# Mutating a nanobody against a putative secreted protein from Ixodes

Target, a putative 8.9 kDa secreted protein from Ixodes ticks: MPSPVGVLYAAAVVVAFCHISDGSISRVAVPVKNGKCAYDGHLLSHNYALDRQSPCEKVICDTKQRVVYIGLCSPVANPENCEIRTREERYPYCCPQPYCGKP

Starting binder, a 119-residue nanobody: EVQLLESGGGLVQPGGSLRLSCAASGRTISTYFLAWFRQAPGKERELVSEIKIDGSTNYADSVKGRFTISRDNSKNTLYLQMNSLKPEDTAVYYCNALRWRFGLFTSYWGQGTLVTVSS

Computed backbone of the complex, before any changes:
């Protein structure tokens, strides 16, 4: 019965508590064009939250500070060297996850 | 509910240096994404630098090589070392702390400290 570590990560309770210790964030200075943040080919209204798949990130526009806030995926703990998988979904479901269960 | 207080601003000649401090209270800064912003008179506020929880840093192009952001978690304080100051650096400098969880951002600001670079 080989998933106590997987249970810890999947303590989805704890790691769905990945919702508690979310991934890194970044602030990126952006031009503001016609009251919108211009970021990576997108024009975003103030406070609009865009959940992207590729790259897997959340983007929130702040026209007053002329930045976007970028929420990134959490680092993946993979002590058992399990396969890292991603899903074709929008942030946060596209974030890489270890798959340590039986194939 | 973190409170931020900037200090260290003042009048300095071009080419001079200043070190700004941002003392935090209420909560430890170790769990926040920290930044300095500045706002010159009549201008919009702009990002100067950030330091992330993992210690990695980012700088606006206009300050790269002259400014250094750092933090001391034991003193609960964020710093901005400003060297080779130019008149264009004149602004009120604001400390910012960002908390992110569950995809939600909460932002906390200090009151600002004035830096004037002029002969």
């Amino acid at each position: 019965m080989p998933s106590p570590v997987g249970v810890l990560y999947a303590a989805a309770v704890v790691v769905a508590f990945c919702h508690i210790s979310d991934g890194s964030i970044s602030r990126v200075a952006v031009p503001v064009k016609n009251g919108k943040c211009a970021y990576d080919g997108h024009l975003l209204s103030h406070n609009y939250a865009l959940d992207r798949q590729s790259p897997c990130e959340k983007v929130i526009c702040d026209t007053k500070q002329r930045v976007v806030y970028i929420g990134l995926c959490s680092p993946v703990a993979n002590p058992e060297n399990c396969e890292i998988r991603t899903r074709e979904e929008r942030y946060p479901y596209c974030c890489p996850q270890p798959y340590c269960g039986k194939p | 509910e973190v409170q931020l207080l900037e200090s260290g601003g003042g009048l300095v000649q071009p080419g001079g240096s200043l070190r700004l401090s941002c003392a935090a209270s209420g909560r430890t800064i170790s769990t926040y994404f920290l930044a300095w912003f500045r706002q010159a008179p009549g201008k919009e506020r702009e990002l100067v630098s950030e330091i992330k929880i993992d210690g990695s840093t980012n700088y606006a192009d206009s300050v790269k090589g002259r400014f250094t952001i750092s933090r001391d978690n034991s003193k609960n304080t964020l710093y901005l070392q400003m060297n080779s100051l130019k008149p264009e650096d004149t602004a009120v400098y604001y400390c910012n702390a960002l908390r992110w969880r569950f995809g939600l951002f909460t932002s906390y600001w200090g009151q600002g400290t004035l830096v004037t670079v002029s002969s």

The site spans target strand residues I25 to R27, K58 to I60 and Y69 to G71, with loop residues including D22 to S24, Q65 and Y91. Numbering is sequential along each chain and follows no antibody scheme. All structures and binding effects are computed and would need checking by experiment. Each mutant is compared with the working design, initially the starting binder.

## 1. F33H, E50I, W100G, F105M

With F33H, E50I, W100G and F105M, predicted binding weakens. No reliable pose emerges. Previously, E50 in CDR2 forms a salt bridge with target R27, while F33 in CDR1 and W100 and F105 in CDR3 all lie against target I25. Losing the charge or the aromatic surface could be responsible.

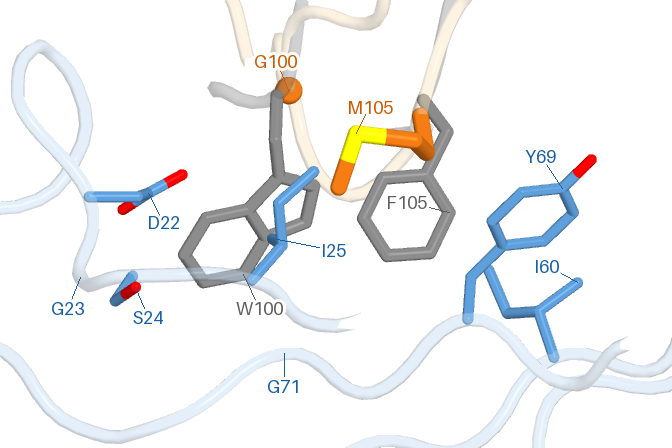
F105M and W100G overlaid on the earlier pose near target D22, I25 and Y69, with old side chains gray, new ones orange and target residues blue. The close-ups each come from a single predicted structure, whose polar contacts are dashed; the discussion ignores those that don't recur across predictions.

## 2. F33T, L34F, R101G

Taken together, F33T, L34F and R101G appear to disfavor binding in the prediction. The complex is uncertain. In CDR1, threonine offers less surface than F33 does to target S24 and I25, and a bulkier residue 34 might disturb its backbone hydrogen bond to target R27. R101 in CDR3 only grazes target D22.

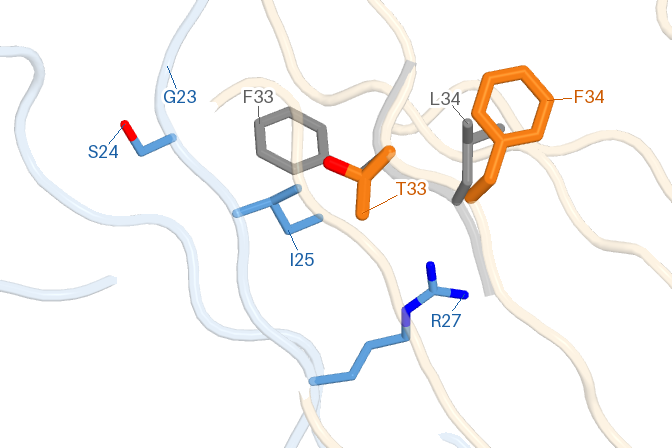
F33T and L34F beside target S24, I25 and R27.

## 3. S107F

Introducing S107F lowers the binder's predicted affinity. S107 in CDR3 has no lasting target contact, and the mutant cannot be placed reliably, so the contacts leave this unexplained.

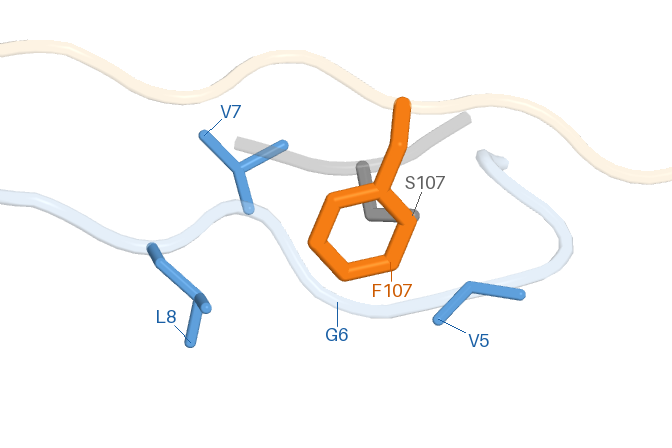
S107F with target V5, G6, V7 and L8.

## 4. F33I, L98D, F102S, F105N

F33I, L98D, F102S and F105N, applied together, yield a looser predicted binder. Its pose is unresolved. L98 and F105 in CDR3 both cover target I25 and Y69, a greasy surface that probably suits aspartate and asparagine poorly. The rings at 33 and 102 also go, although F102 reaches target D22 through its backbone.

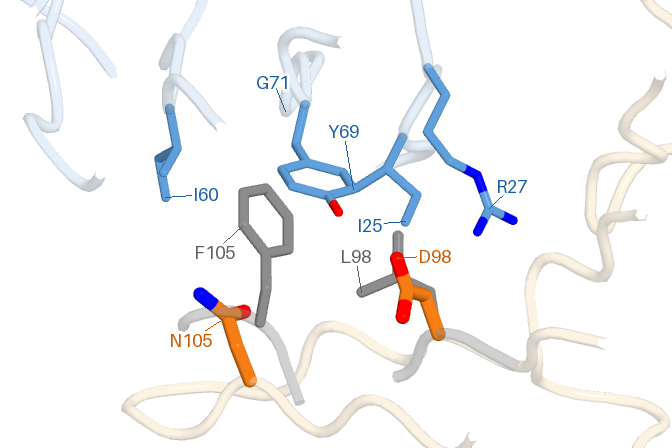
F105N and L98D overlaid on the earlier pose near target I25, I60 and Y69.

## 5. F33G, N96S, F105L

As for F33G, N96S and F105L, the binder is predicted to end up binding worse. No dependable complex forms. Two rings that contact target I25 disappear, and serine may be too short to keep the hydrogen bond from N96 in CDR3 to target R27.

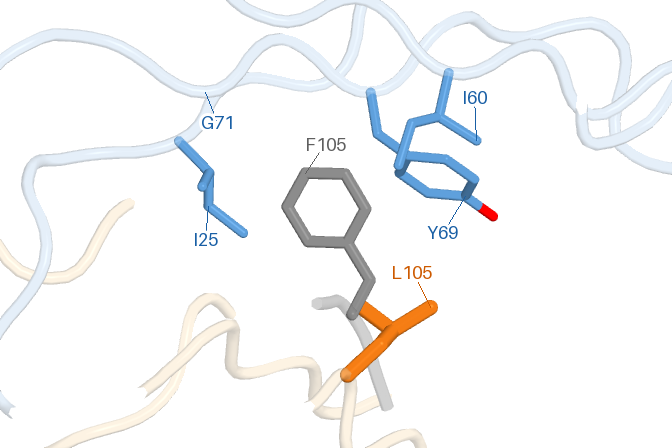
F105L overlaid on the earlier pose near target I25, I60 and Y69.

## 6. A35D, L98G, W100S, R101Y

Think of A35D, L98G, W100S and R101Y as a predicted downgrade to binding. The docking is uncertain. A35 in CDR1 and R101 hardly reach the target, so stripping L98 and W100 from target I25 is a plausible cause, though unproven.

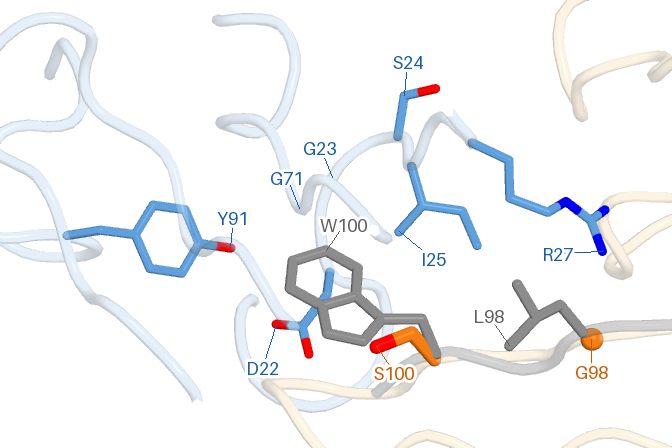
W100S and L98G overlaid on the earlier pose near target D22, I25 and R27.

## 7. F33L, R99V, W100F

With F33L, R99V and W100F, predicted binding improves greatly. The pose shifts. Where W100 contacts target D22, I25 and G71, F100 nestles among target G23, I25, K58, G71 and Y91 and forms a backbone hydrogen bond with G23. L33 lies against target S26 and R27 instead of S24 and I25. V99 in CDR3 meets target D22, whereas R99 has no stable partner.

Binder T31 gains a hydrogen bond to target D22, and F105 extends to target K58 and I70. Lost contacts include the L34 hydrogen bond and framework packing against target R66 and V67. The smaller ring may let CDR3 seat more closely, but no mutation can claim sole credit. All three enter the working design.

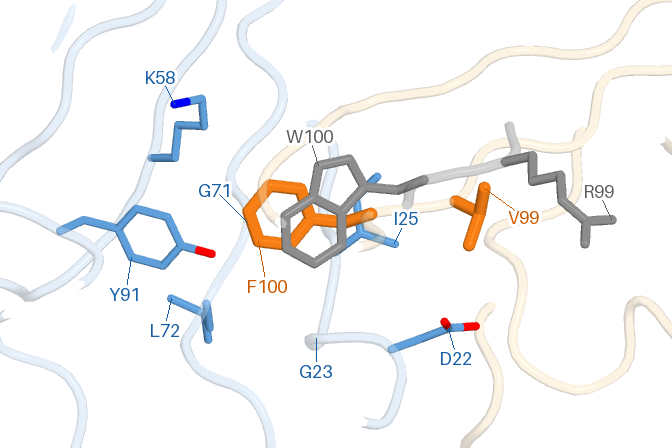
W100F and R99V among target D22, I25, K58 and Y91.

## 8. F100Y

Taken on its own, F100Y appears to strongly disfavor modelled binding. One added hydroxyl leaves no trustworthy pose. The niche around target I25, K58, G71 and Y91 may lack room, or a hydrogen-bond partner, for a polar tip on the ring.

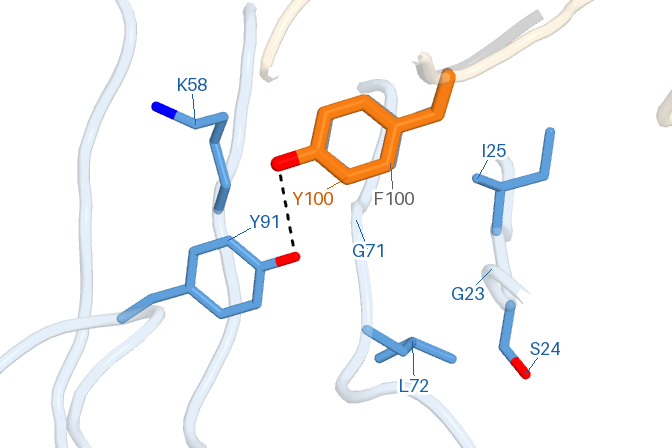
F100Y beside target I25, K58, G71 and Y91.

## 9. S107F

Introducing S107F into the working design raises its predicted affinity. The serine makes no lasting contact, while F107 rests against target Y69, pairing two aromatic surfaces. The same mutation scores worse in mutant 3, so its value probably depends on the shifted pose. F107 is kept.

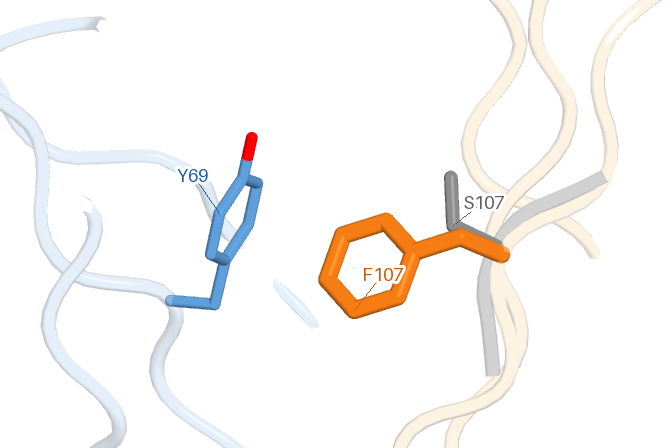
S107F beside target Y69, with the old binder overlaid on the new pose.

## 10. L33E

L33E, applied to this binder, yields a much looser predicted binder. The pose becomes unreliable. Although target R27 is positive, L33 meets it and S26 through packing. A carboxylate here probably pays more for shedding water than it recovers from the nearby charge.

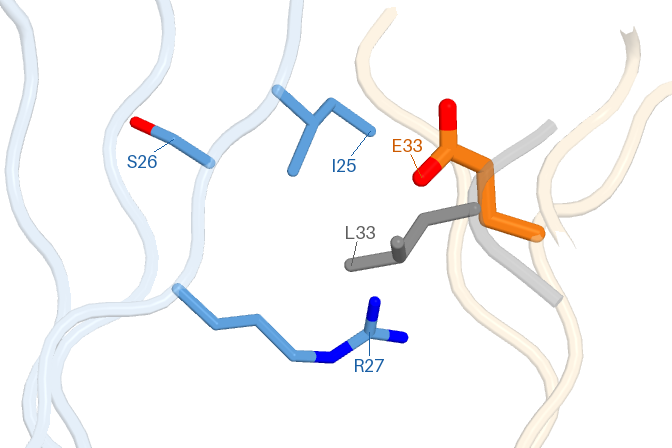
L33E beside target I25, S26 and R27.

## 11. T28M, L33R, E50Q, F102M

As for T28M, L33R, E50Q and F102M, predicted binding ends up far worse. No credible pose remains. R33 would put a positive charge beside target R27 just as Q50 removes the salt bridge to it, a likely poor combination. F102 previously contacts target I20, while T28 in CDR1 has no regular partner.

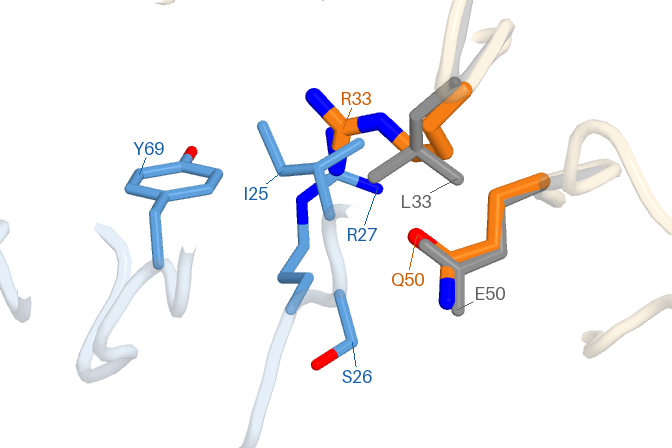
L33R and E50Q overlaid on the earlier pose near target S26 and R27.

## 12. T31G, L33A, F100Y, F107S

Think of T31G, L33A, F100Y and F107S as a large predicted downgrade. The pose moves. G31 in CDR1 loses the hydrogen bond to target D22, S107 loses target Y69, and Y100 retains only target I25 and K58. A33 contacts target I25 and hydrogen-bonds to R27 through its backbone. Framework contacts with target R66 and V67 return, apparently without compensating. Mutants 8 and 9 suggest that Y100 and S107 both cost something.

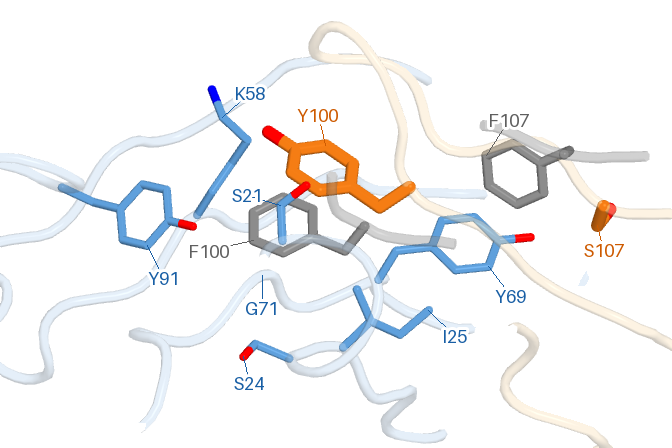
F100Y and F107S near target I25, K58, Y69 and Y91.

## 13. K52Y, L98A, F102G, T106N

With K52Y, L98A, F102G and T106N, predicted binding improves. K52 in CDR2 has no stable contact by now, but Y52 lies against target S26 and hydrogen-bonds to the backbone of R27. In CDR3, A98 gives up most of the packing against target I25 and Y69, G102 loses target I20, and residue 106 stays out of contact. The hydrogen bonds from T31 to target D22 and R45 to target Q65 also go, as does L47 packing against target R27.

Tyrosine, offering both a flat surface and a hydrogen bond, is the likeliest contributor, though it is not tested alone. All four mutations are carried forward.

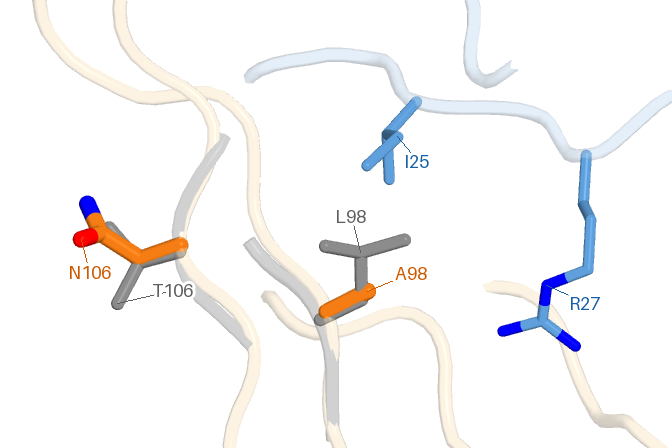
L98A and T106N near target I25 and R27, with the old binder overlaid on the new pose.

## 14. E50Q, F100E, G103V, F107Y

Taken together, E50Q, F100E, G103V and F107Y appear to strongly disfavor modelled binding. The mutant has no convincing pose. It removes the salt bridge to target R27 and replaces the F100 ring with a charge. It also adds bulk at G103 in CDR3, whose backbone binds target K58, and a hydroxyl beside target Y69. Any of these could matter.

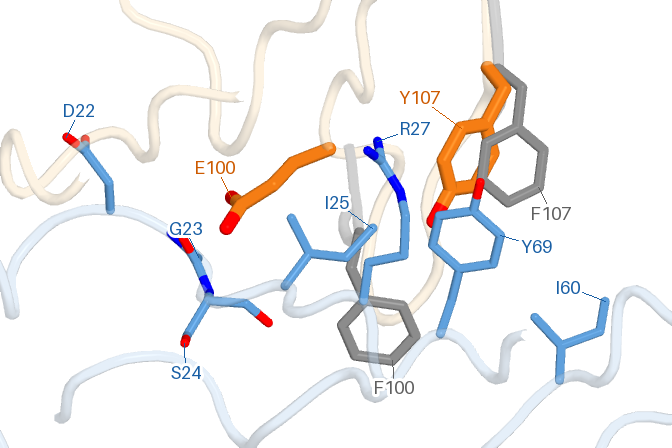
F100E and F107Y overlaid on the earlier pose near target I25 and Y69.

## 15. E50L, Y52M, F105L

Introducing E50L, Y52M and F105L sharply lowers predicted affinity. The complex is unresolved. Neither new CDR2 side chain can reproduce the old polar bonds to target R27. Leucine probably also covers less than F105, which spans target I25, K58, I60 and Y69 to G71.

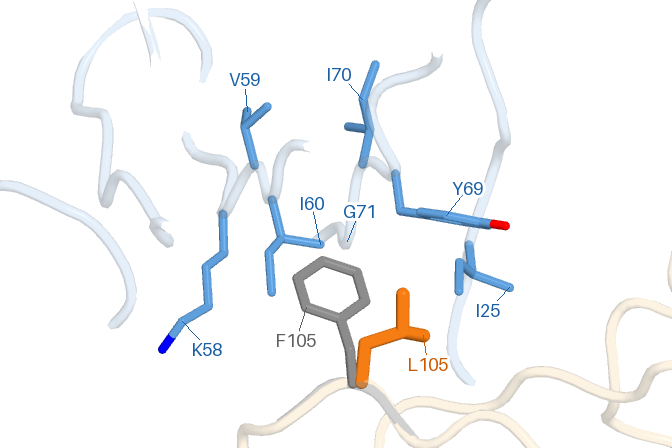
F105L overlaid on the earlier pose near target I25, K58, I60 and Y69.

## 16. A35I, Y52I, F100W, F105Y

A35I, Y52I, F100W and F105Y, applied together, yield a far looser predicted binder. No firm pose is found. Both central rings grow and may no longer fit around target I25 and G71. I35 adds bulk near target R27, and I52 lacks a hydroxyl to offer its backbone.

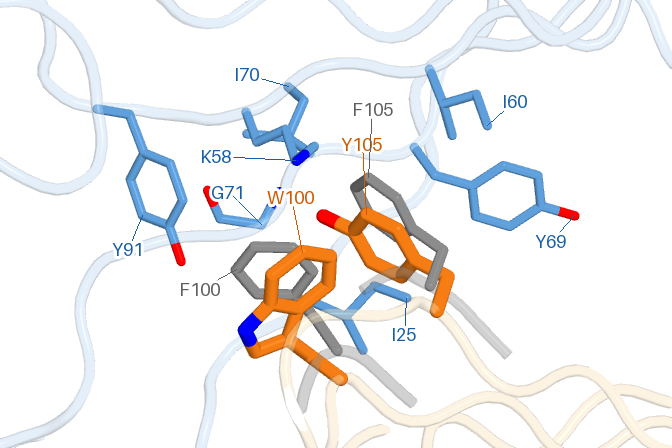
F100W and F105Y overlaid on the earlier pose near target I25, K58 and G71.

## 17. A35V, Y52F, F100T, F107L

As for A35V, Y52F, F100T and F107L, predicted binding ends up much worse. The placement is unreliable. Threonine probably underfills the niche by target Y91, and L107 removes the ring facing target Y69. F52 drops the hydroxyl and V35 adds bulk, both near target R27. Their separate costs are unknown.

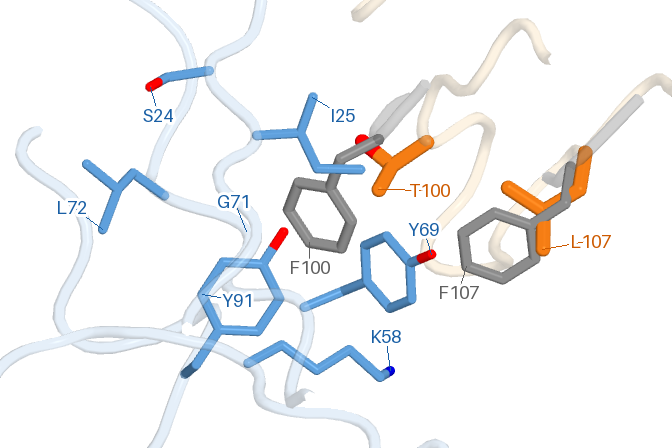
F100T and F107L overlaid on the earlier pose near target I25, Y69 and Y91.

## 18. G103S

Think of G103S as a large predicted downgrade to binding. The contacts do not explain it: the backbone hydrogen bond to target K58 survives, and T31 and V99 even regain target D22. The loop may need a backbone shape that glycine adopts more easily.

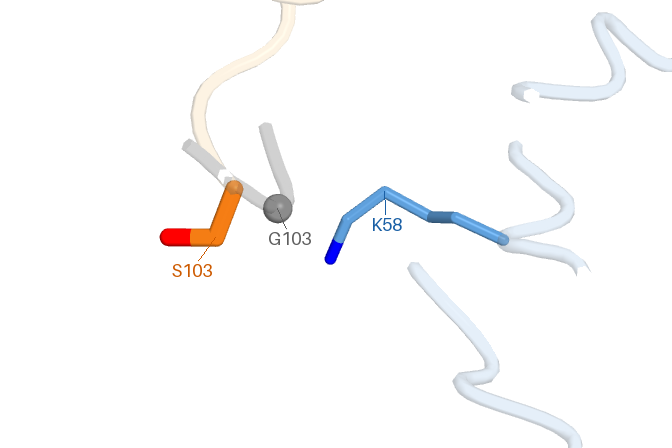
G103S beside target K58, with the old binder overlaid on the new pose.

## 19. L33F, I53L, S56G

With L33F, I53L and S56G, predicted binding weakens. L33 lies along target I25 to R27, whereas F33 resumes its original packing against target S24 and I25 and its backbone bond to R27. Positions 53 and 56 in CDR2 stay out of contact. Binder A35, F37 and E44 gain packing, but Y52 loses its hydrogen bond to target R27, perhaps displaced by the larger ring.

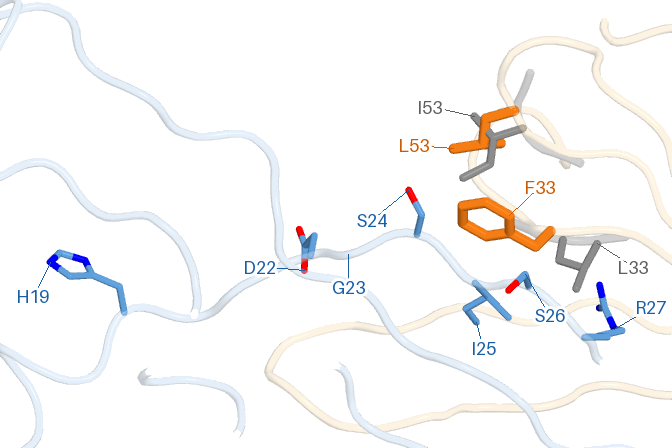
L33F and I53L near target S24, I25, S26 and R27.

## What this target wants

The best design is mutant 13, with a confidently modelled interface and far better predicted binding than the start. It carries F33L, K52Y, L98A, R99V, W100F, F102G, T106N and S107F.

Final sequence: EVQLLESGGGLVQPGGSLRLSCAASGRTISTYLLAWFRQAPGKERELVSEIYIDGSTNYADSVKGRFTISRDNSKNTLYLQMNSLKPEDTAVYYCNAAVFRGGLFNFYWGQGTLVTVSS

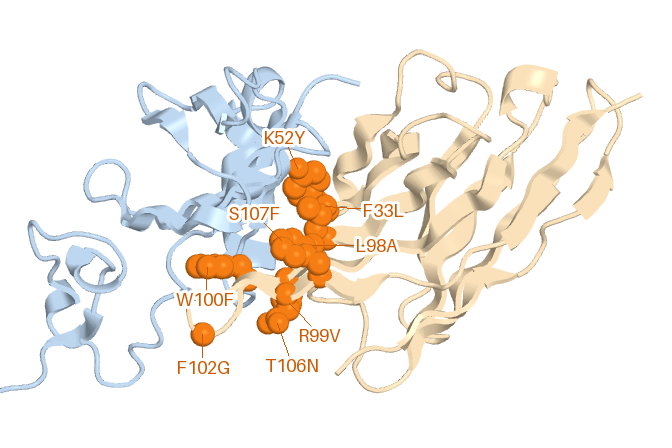
The final complex, with the target pale blue, the binder pale orange and side chains that differ from the start as orange spheres.

The predictions favor a group of CDR3 phenylalanines on the target's hydrophobic face. F100 sits among target I25, K58, G71 and Y91, F105 spreads from target I25 to I60 and Y69, and F107 adds to Y69 once the pose allows it. Between them, glycine is preferred at 103, where the backbone binds target K58.

Around target R27, they favor mixed chemistry: acidic E50 for the salt bridge, N96 and Y52 for hydrogen bonds, and nonpolar L33 and framework F37 for packing. The evidence for positions 50, 52, 96 and 105 comes from contacts and combined mutations, so it is less direct.

The clearest predicted liabilities, each tested alone, are tyrosine at 100, glutamate at 33 and serine at 103. Extra contacts do not ensure a better prediction, and a mutation that is disfavored in one pose can be favored in another.